User: The target is a HipA N-terminal subdomain 1 domain-containing protein.

Target sequence: MHRRELLTTTANPDARHDYLVELSGEPAPGTRLTLRYVPDRLIAKPDGFAAYLASAPTDGTLEGLALSTLDDVNNELVPRWAEVTAERSSPVPHRVLVEDRQPNWDNPHLFSRMKRI

Starting antibody Fv, numbered sequentially along each chain: VH: EVQLQESGPSLVKPSQTLSLTCSVTGDSVSSKKWSWIRKFPGNKLEYMGYIFSVGFAIYHPSLKSRISITRDTSKNQYYLQLNSVTTEDTATYYCASYYDGVWGAGTTVTVSS VL: DIVLTQSPATLSVTPGDSVSLSCRASQSVSDYLHWYQQKSHESPRLLIKYTNELASGIPSRFSGSGSGTDFTLSINSVETEDFGMYFCQQNYRRPHTFGGGTKLEIK

Modelled complex:
């Protein structure tokens, strides 16, 4: 089963409201990956996300990990907005943040209330 | 073993609605994602759209205004509806599993007066 | 839209020859490139998924390679049952697209 297939989903319980979902974990020791997204029709199953993180390739760049995760999330979750943050602390603090959104969606009030990473 | 079978008319008049059924055996229509794909004369293939296990469907942008993909979990079937057809919609239509690469036999639909 | 360009359009070979079919993407599709075979009067059959993963029940004479924008389907020692159409397909980004196909025919 390919990594993208591990991102299993279920129905968004209430598509009328914009709300933020955050999932995080360590795909490898010393690396942290955080997904934040605003659901459209689908929400990620947490055990699927855990399996997805466990399947992460070990030989790529932090930038590649963040970008490929965003692409997989866009394909499988089809969110209104998504942000992936990848972090390592060694040999130096290293953070990559990538985001994307549906072309016709915006929610400035939700963004103004988000905790910055 | 998963098997898919298309059914529907072989001839549709221009401006009418094309309706096709895919019957799924060996798996649940609500457990996976399922696709509609068509092959034009001249061997050009088009990925028309697909439906998620929860009933949410995604469509090719060029078809979005006139396509619908739906399902009936009690019959273990999913459906293609294509409105306002023209002769350009003449093709062989396939249903397929999204990830598993299993296709139905296909059904040829001609749009003609 | 990501355009997949297959070459050559037609490839004429004798059984026993080894061949390579090309699929080139207009932008990166990572490893989300799949290969299908379609013989006359049959539905497409998945050969290779995710660039190089052999599908269940497919003979080992088929293999896939490449990455990003350049992909190859290889057939070692073509057999008579291998003649037909071959398509590449990407599901990296929507809309998902197919290549125009390569016809493998007997010389």
């Amino acid at each position: 089963m390919h990594r993208r297939e591990l991102l299993t989903t279920t129905a968004n319980p209430d598509a009328r409201h914009d709300y933020l979902v955050e999932l995080s974990g360590e795909p490898a020791p010393g690396t942290r990956l955080t997904l934040r997204y605003v659901p459209d029709r689908l929400i990620a199953k947490p055990d699927g996300f855990a399996a997805y993180l466990a399947s992460a390739p070990t030989d790529g760049t932090l930038e590649g990990l963040a970008l490929s995760t965003l692409d997989d999330v866009n394909n499988e979750l089809v969110p209104r907005w998504a942000e992936v943050t990848a972090e390592r602390s060694s040999p130096v603090p290293h953070r990559v943040l990538v985001e994307d959104r549906q072309p016709n969606w915006d929610n400035p009030h939700l963004f103004s209330r988000m905790k910055r990473i | 073993e998963v098997q898919l079978q298309e059914s529907g008319p072989s001839l549709v008049k221009p401006s009418q609605t094309l309706s096709l059924t895919c019957s799924v055996t060996g798996d649940s229509v609500s457990s996976k994602k399922w696709s509609w794909i068509r092959k034009f004369p001249g061997n050009k293939l088009e990925y028309m759209g697909y439906i998620f296990s929860v009933g949410f469907a995604i469509y090719h942008p060029s078809l979005k205004s006139r396509i619908s993909i739906t399902r009936d979990t009690s019959k273990n079937q999913y459906y293609l509806q294509l409105n306002s057809v023209t002769t350009e919609d003449t093709a062989t239509y396939y249903c397929a599993s999204y990830y598993d690469g299993v296709w139905g036999a296909g059904t040829t639909v001609t749009v003609s007066s | 839209d990501i355009v997949l360009t297959q070459s050559p359009a037609t490839l004429s070979v004798t059984p026993g020859d080894s061949v390579s079919l090309s699929c080139r993407a207009s932008q990166s599709v990572s490893d989300y490139l799949h290969w299908y075979q379609q013989k006359s009067h049959e539905s497409p059959r998945l050969l290779i998924k995710y660039t190089n993963e052999l599908a269940s029940g497919i003979p080992s004479r088929f293999s896939g390679s490449g990455s990003g924008t350049d992909f190859t389907l290889s057939i070692n020692s073509v057999e008579t049952e291998d003649f037909g159409m071959y398509f590449c397909q990407q599901n990296y980004r929507r809309p998902h697209t197919f290549g125009g196909g390569t016809k493998l025919e007997i010389k």

Model: All structures and binding effects discussed here are computed predictions rather than measurements.

User: What does the first trial, VH F52N in CDR-H2, do?

Model: It is predicted to weaken binding. Phe52 rests against the target's Leu42 and Val78, whereas asparagine only grazes Leu42. A small polar side chain probably leaves this hydrophobic patch poorly covered. The starting sequence remains the working design.

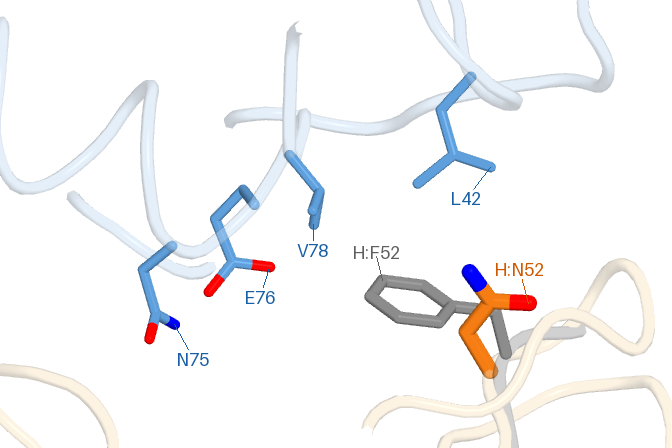
VH F52N near target Leu42, Asn75, Glu76 and Val78, with the old side chain gray, the new one orange and target residues blue. Throughout, dashed lines are the polar contacts of just the one model drawn; the discussion ignores those that don't recur across predictions.

User: And VL Y50T, in CDR-L2?

Model: Predicted binding is about the same, so Tyr50 stays. Threonine keeps tyrosine's packing against target His2 but loses its hydrogen bond to Glu5. Among several shifts elsewhere, VL Lys49 forms a salt bridge with Glu5, which may compensate.

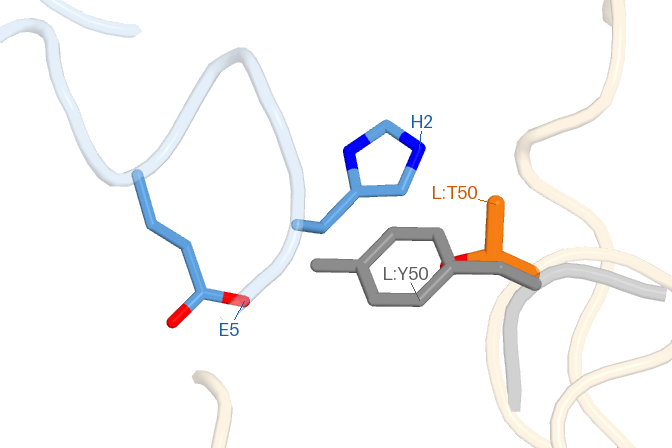
VL Y50T with target His2 and Glu5.

User: What happens with VH F56G, in CDR-H2?

Model: This swap is expected to hurt and is dropped. Phe56 lies against the target's Arg41, Leu42 and Val78. Glycine, lacking a side chain, keeps only a faint contact with Arg41, and the lost packing is the likely cost.

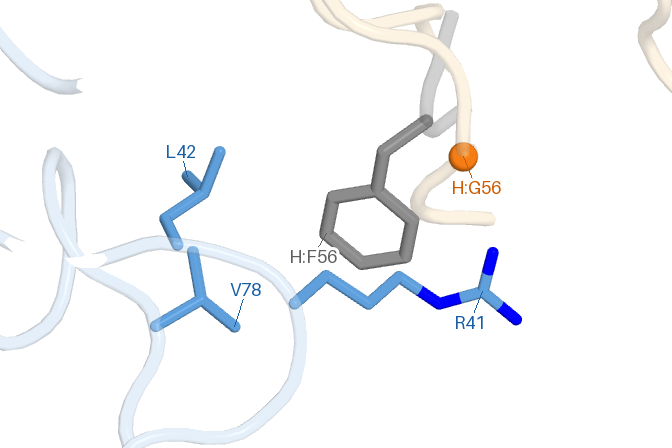
VH F56G with target Arg41, Leu42 and Val78.

User: How does VL Y92W fare in CDR-L3?

Model: It is about level by the score and is not kept. Tyr92 packs against target Asp71 and hydrogen-bonds to it, with a backbone hydrogen bond to Arg4 as well. Tryptophan retains the backbone bond and spreads across Arg4, Ser68 and Asp71, but loses the bond to Asp71. The trade appears even.

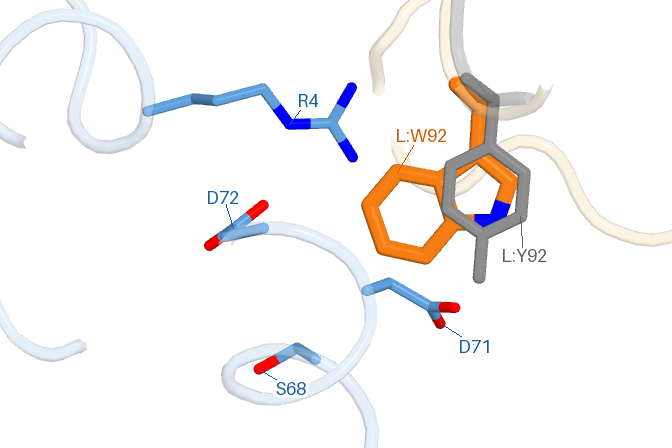
VL Y92W with target Arg4, Ser68, Asp71 and Asp72.

User: What about VH F52W?

Model: No real change in binding is predicted, and Phe52 stays. Tryptophan preserves the packing on target Leu42 and Val78, and also touches Glu76 and hydrogen-bonds to its backbone. Either ring seems to cover the patch adequately, with no evident gain from the extra contacts.

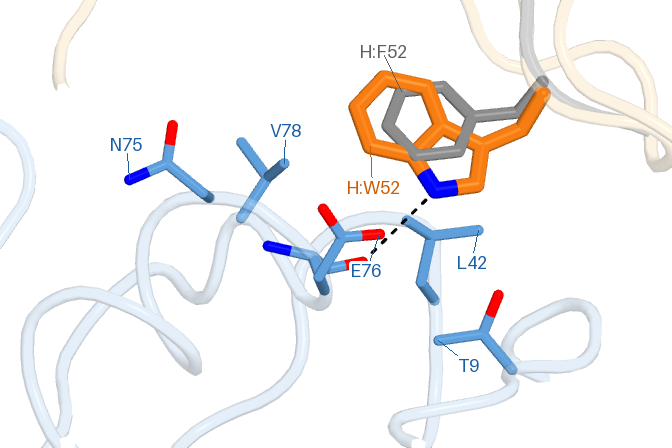
VH F52W with target Thr9, Leu42, Asn75, Glu76 and Val78.

User: What does VH V54K do in the same loop?

Model: The variant is expected to be a weaker binder and is set aside. Val54 sits against target Ala11, while lysine finds no lasting contact. A compact nonpolar group plausibly suits alanine's methyl better than a long, charged chain does.

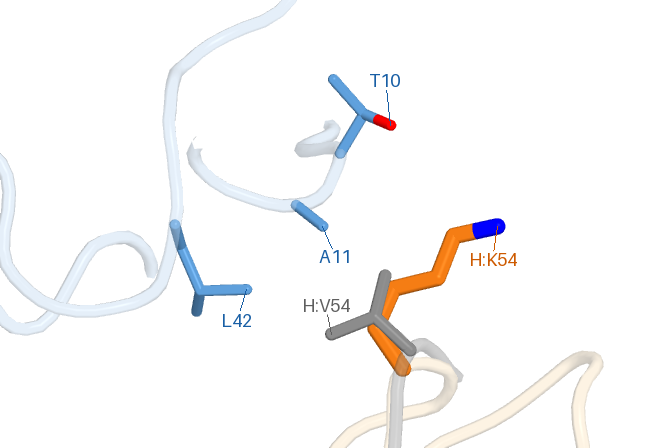
VH V54K with target Thr10, Ala11 and Leu42.

User: And VH F56D?

Model: It is predicted to weaken binding greatly, so Phe56 stays. Aspartate touches target Arg41 and forms a salt bridge with it, but gives up Leu42 and Val78. The ion pair probably cannot repay the lost hydrophobic contact and the cost of pulling a carboxylate out of water.

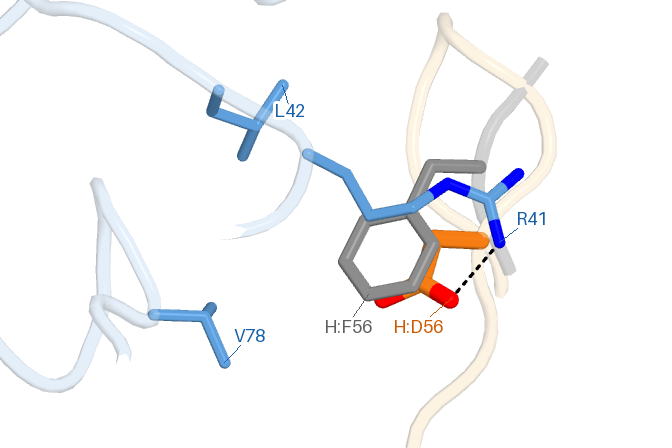
VH F56D with target Arg41, Leu42 and Val78.

User: What comes of VH Y50M, in CDR-H2?

Model: The swap is expected to be neutral and is not adopted. This tyrosine only brushes target Asn75, and methionine makes no steady contact, so there seems to be little to lose.

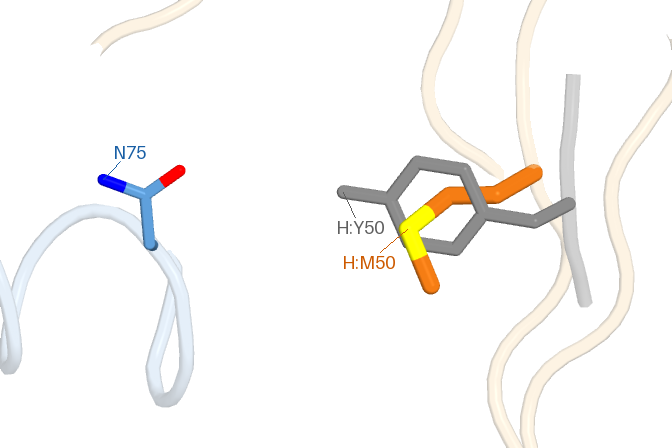
VH Y50M with target Asn75.

User: How about VH F56Y?

Model: Predicted binding holds steady, and the working design is unchanged. Tyrosine covers target Arg41, Leu42 and Val78 just as phenylalanine does. The ring appears to do the work, with the hydroxyl merely tolerated.

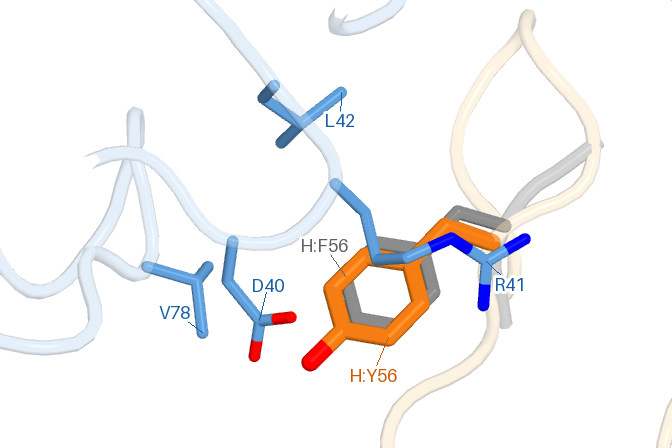
VH F56Y with target Asp40, Arg41, Leu42 and Val78.

User: What does VL Y50G do?

Model: It is roughly equal by the score and is not taken forward. Glycine loses the hydrogen bond to target Glu5 and nearly all contact with His2. VL Lys49 again pairs with Glu5, which may be why the ring is dispensable.

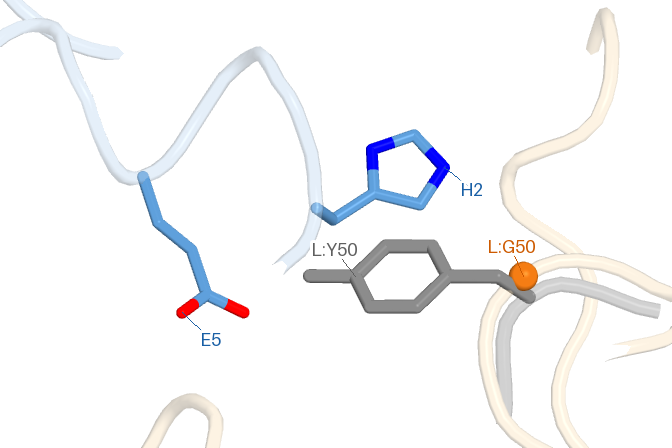
VL Y50G with target His2 and Glu5.

User: And VL Y92N?

Model: This swap is predicted to strengthen binding and enters the working design. Tyrosine's contacts with target Asp71 and Arg4 give way to a backbone hydrogen bond with Asn75, while VL Arg94 loses its bond to the Asn75 backbone. A small polar residue may settle into this polar area more easily than tyrosine or tryptophan, but the contacts alone do not explain the gain.

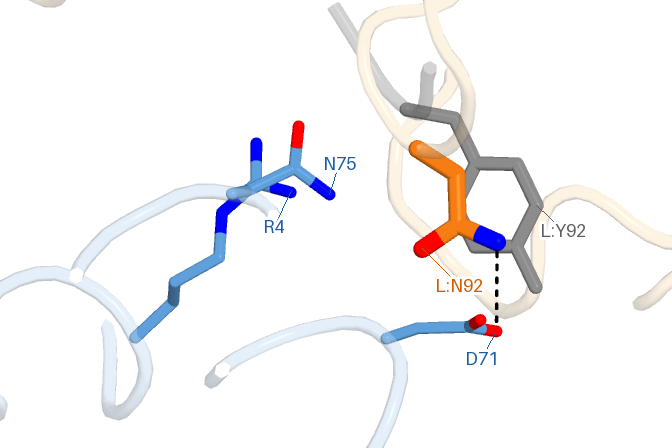
VL Y92N with target Arg4, Asp71 and Asn75.

User: What happens with VH K33R, in CDR-H1?

Model: It is expected to help, so the working design now carries VH Arg33 alongside VL Asn92. Lysine and arginine both form a salt bridge with target Glu76. Arginine's flat guanidinium group may meet the carboxylate with better geometry, though the contacts themselves show no difference.

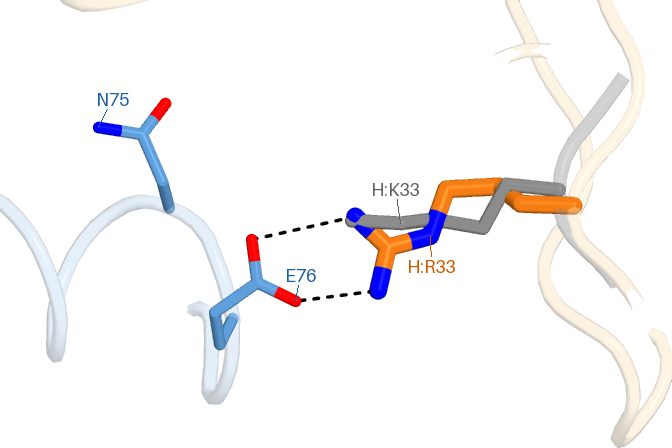
VH K33R with target Asn75 and Glu76.

User: How does VL Y50N compare with that design?

Model: Little difference in binding is predicted, and Tyr50 stays. Asparagine still packs against target His2, but hydrogen-bonds to it instead of Glu5, while VL Asp31 loses its own bond to His2. VL Lys49 once more picks up Glu5, so the partners seem simply to be reshuffled.

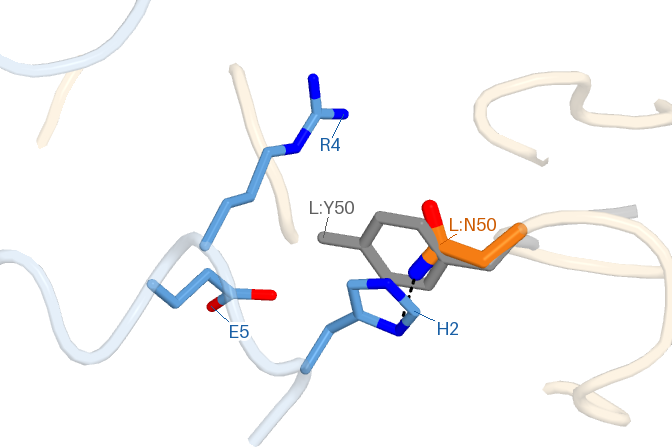
VL Y50N with target His2, Arg4 and Glu5.

User: What about VH F56L?

Model: It is expected to bind about as well and is not retained. Leucine keeps target Arg41 and Val78 but lets go of Leu42, and VH Ile58 slips off Val78. Alongside the other swaps here, this suggests that the position needs hydrophobic bulk but not necessarily a ring.

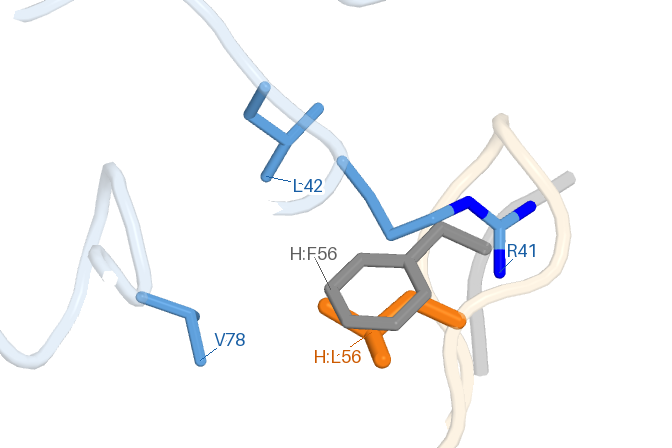
VH F56L with target Arg41, Leu42 and Val78.

User: And VL Y32R, in CDR-L1?

Model: The variant is superior by the score and becomes the working design. Tyr32 packs against target His2 and Arg4 and hydrogen-bonds to Asp72. Arginine loses His2 but still lies against Arg4 and forms a salt bridge with Asp72, while VH Tyr98 gains a hydrogen bond to Arg4. Both VL Arg32 and VH Arg33 now sit near the like charge of Arg4, but the new bonds and nearby acidic residues presumably outweigh the repulsion.

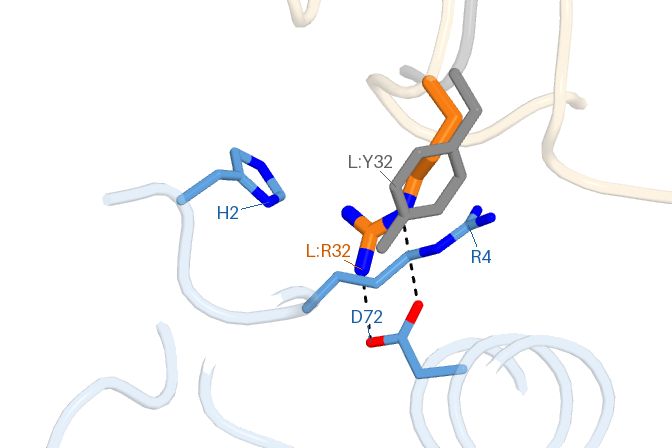
VL Y32R with target His2, Arg4 and Asp72.

User: Which design is best overall?

Model: The one combining VH K33R with VL Y32R/Y92N. It is expected to be a much stronger binder than the start, and its interface is modelled with confidence.

Final sequences: VH: EVQLQESGPSLVKPSQTLSLTCSVTGDSVSSKRWSWIRKFPGNKLEYMGYIFSVGFAIYHPSLKSRISITRDTSKNQYYLQLNSVTTEDTATYYCASYYDGVWGAGTTVTVSS VL: DIVLTQSPATLSVTPGDSVSLSCRASQSVSDRLHWYQQKSHESPRLLIKYTNELASGIPSRFSGSGSGTDFTLSINSVETEDFGMYFCQQNNRRPHTFGGGTKLEIK

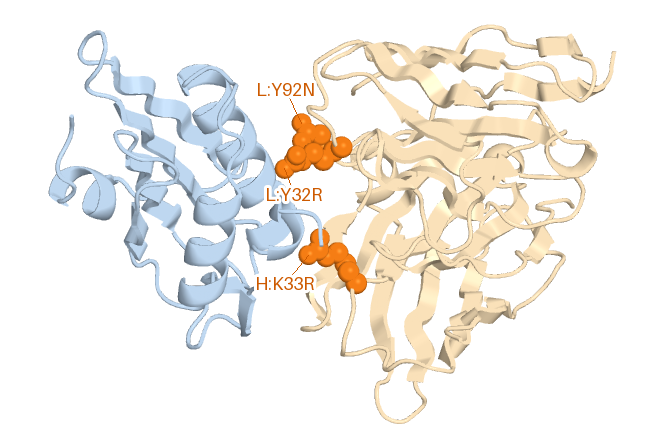
The final complex, with the target pale blue, the binder pale orange and the side chains changed by VH K33R and VL Y32R/Y92N as orange spheres.

User: What does this target want from a binder?

Model: The predictions favor hydrophobic cover on one part of the site and charge pairing on another. Against the target's Ala11, Arg41, Leu42 and Val78, they favor an aromatic ring at VH 52, valine over lysine at VH 54, and a ring or leucine at VH 56. Against the acidic helical residues, they favor arginine at VH 33 for target Glu76 and at VL 32 for target Asp72.

Asparagine is preferred to large rings at VL 92, and in the final model it hydrogen-bonds to target Asp71 and Asn75. VH Tyr99 bonds to target Arg4 and Glu76, though no trial tests its importance. Position 50 in each chain tolerates the swaps tried without gain.

The changes to avoid are those that strip nonpolar contact from CDR-H2: asparagine at VH 52, lysine at VH 54, and glycine or especially aspartate at VH 56, even though aspartate offers a salt bridge.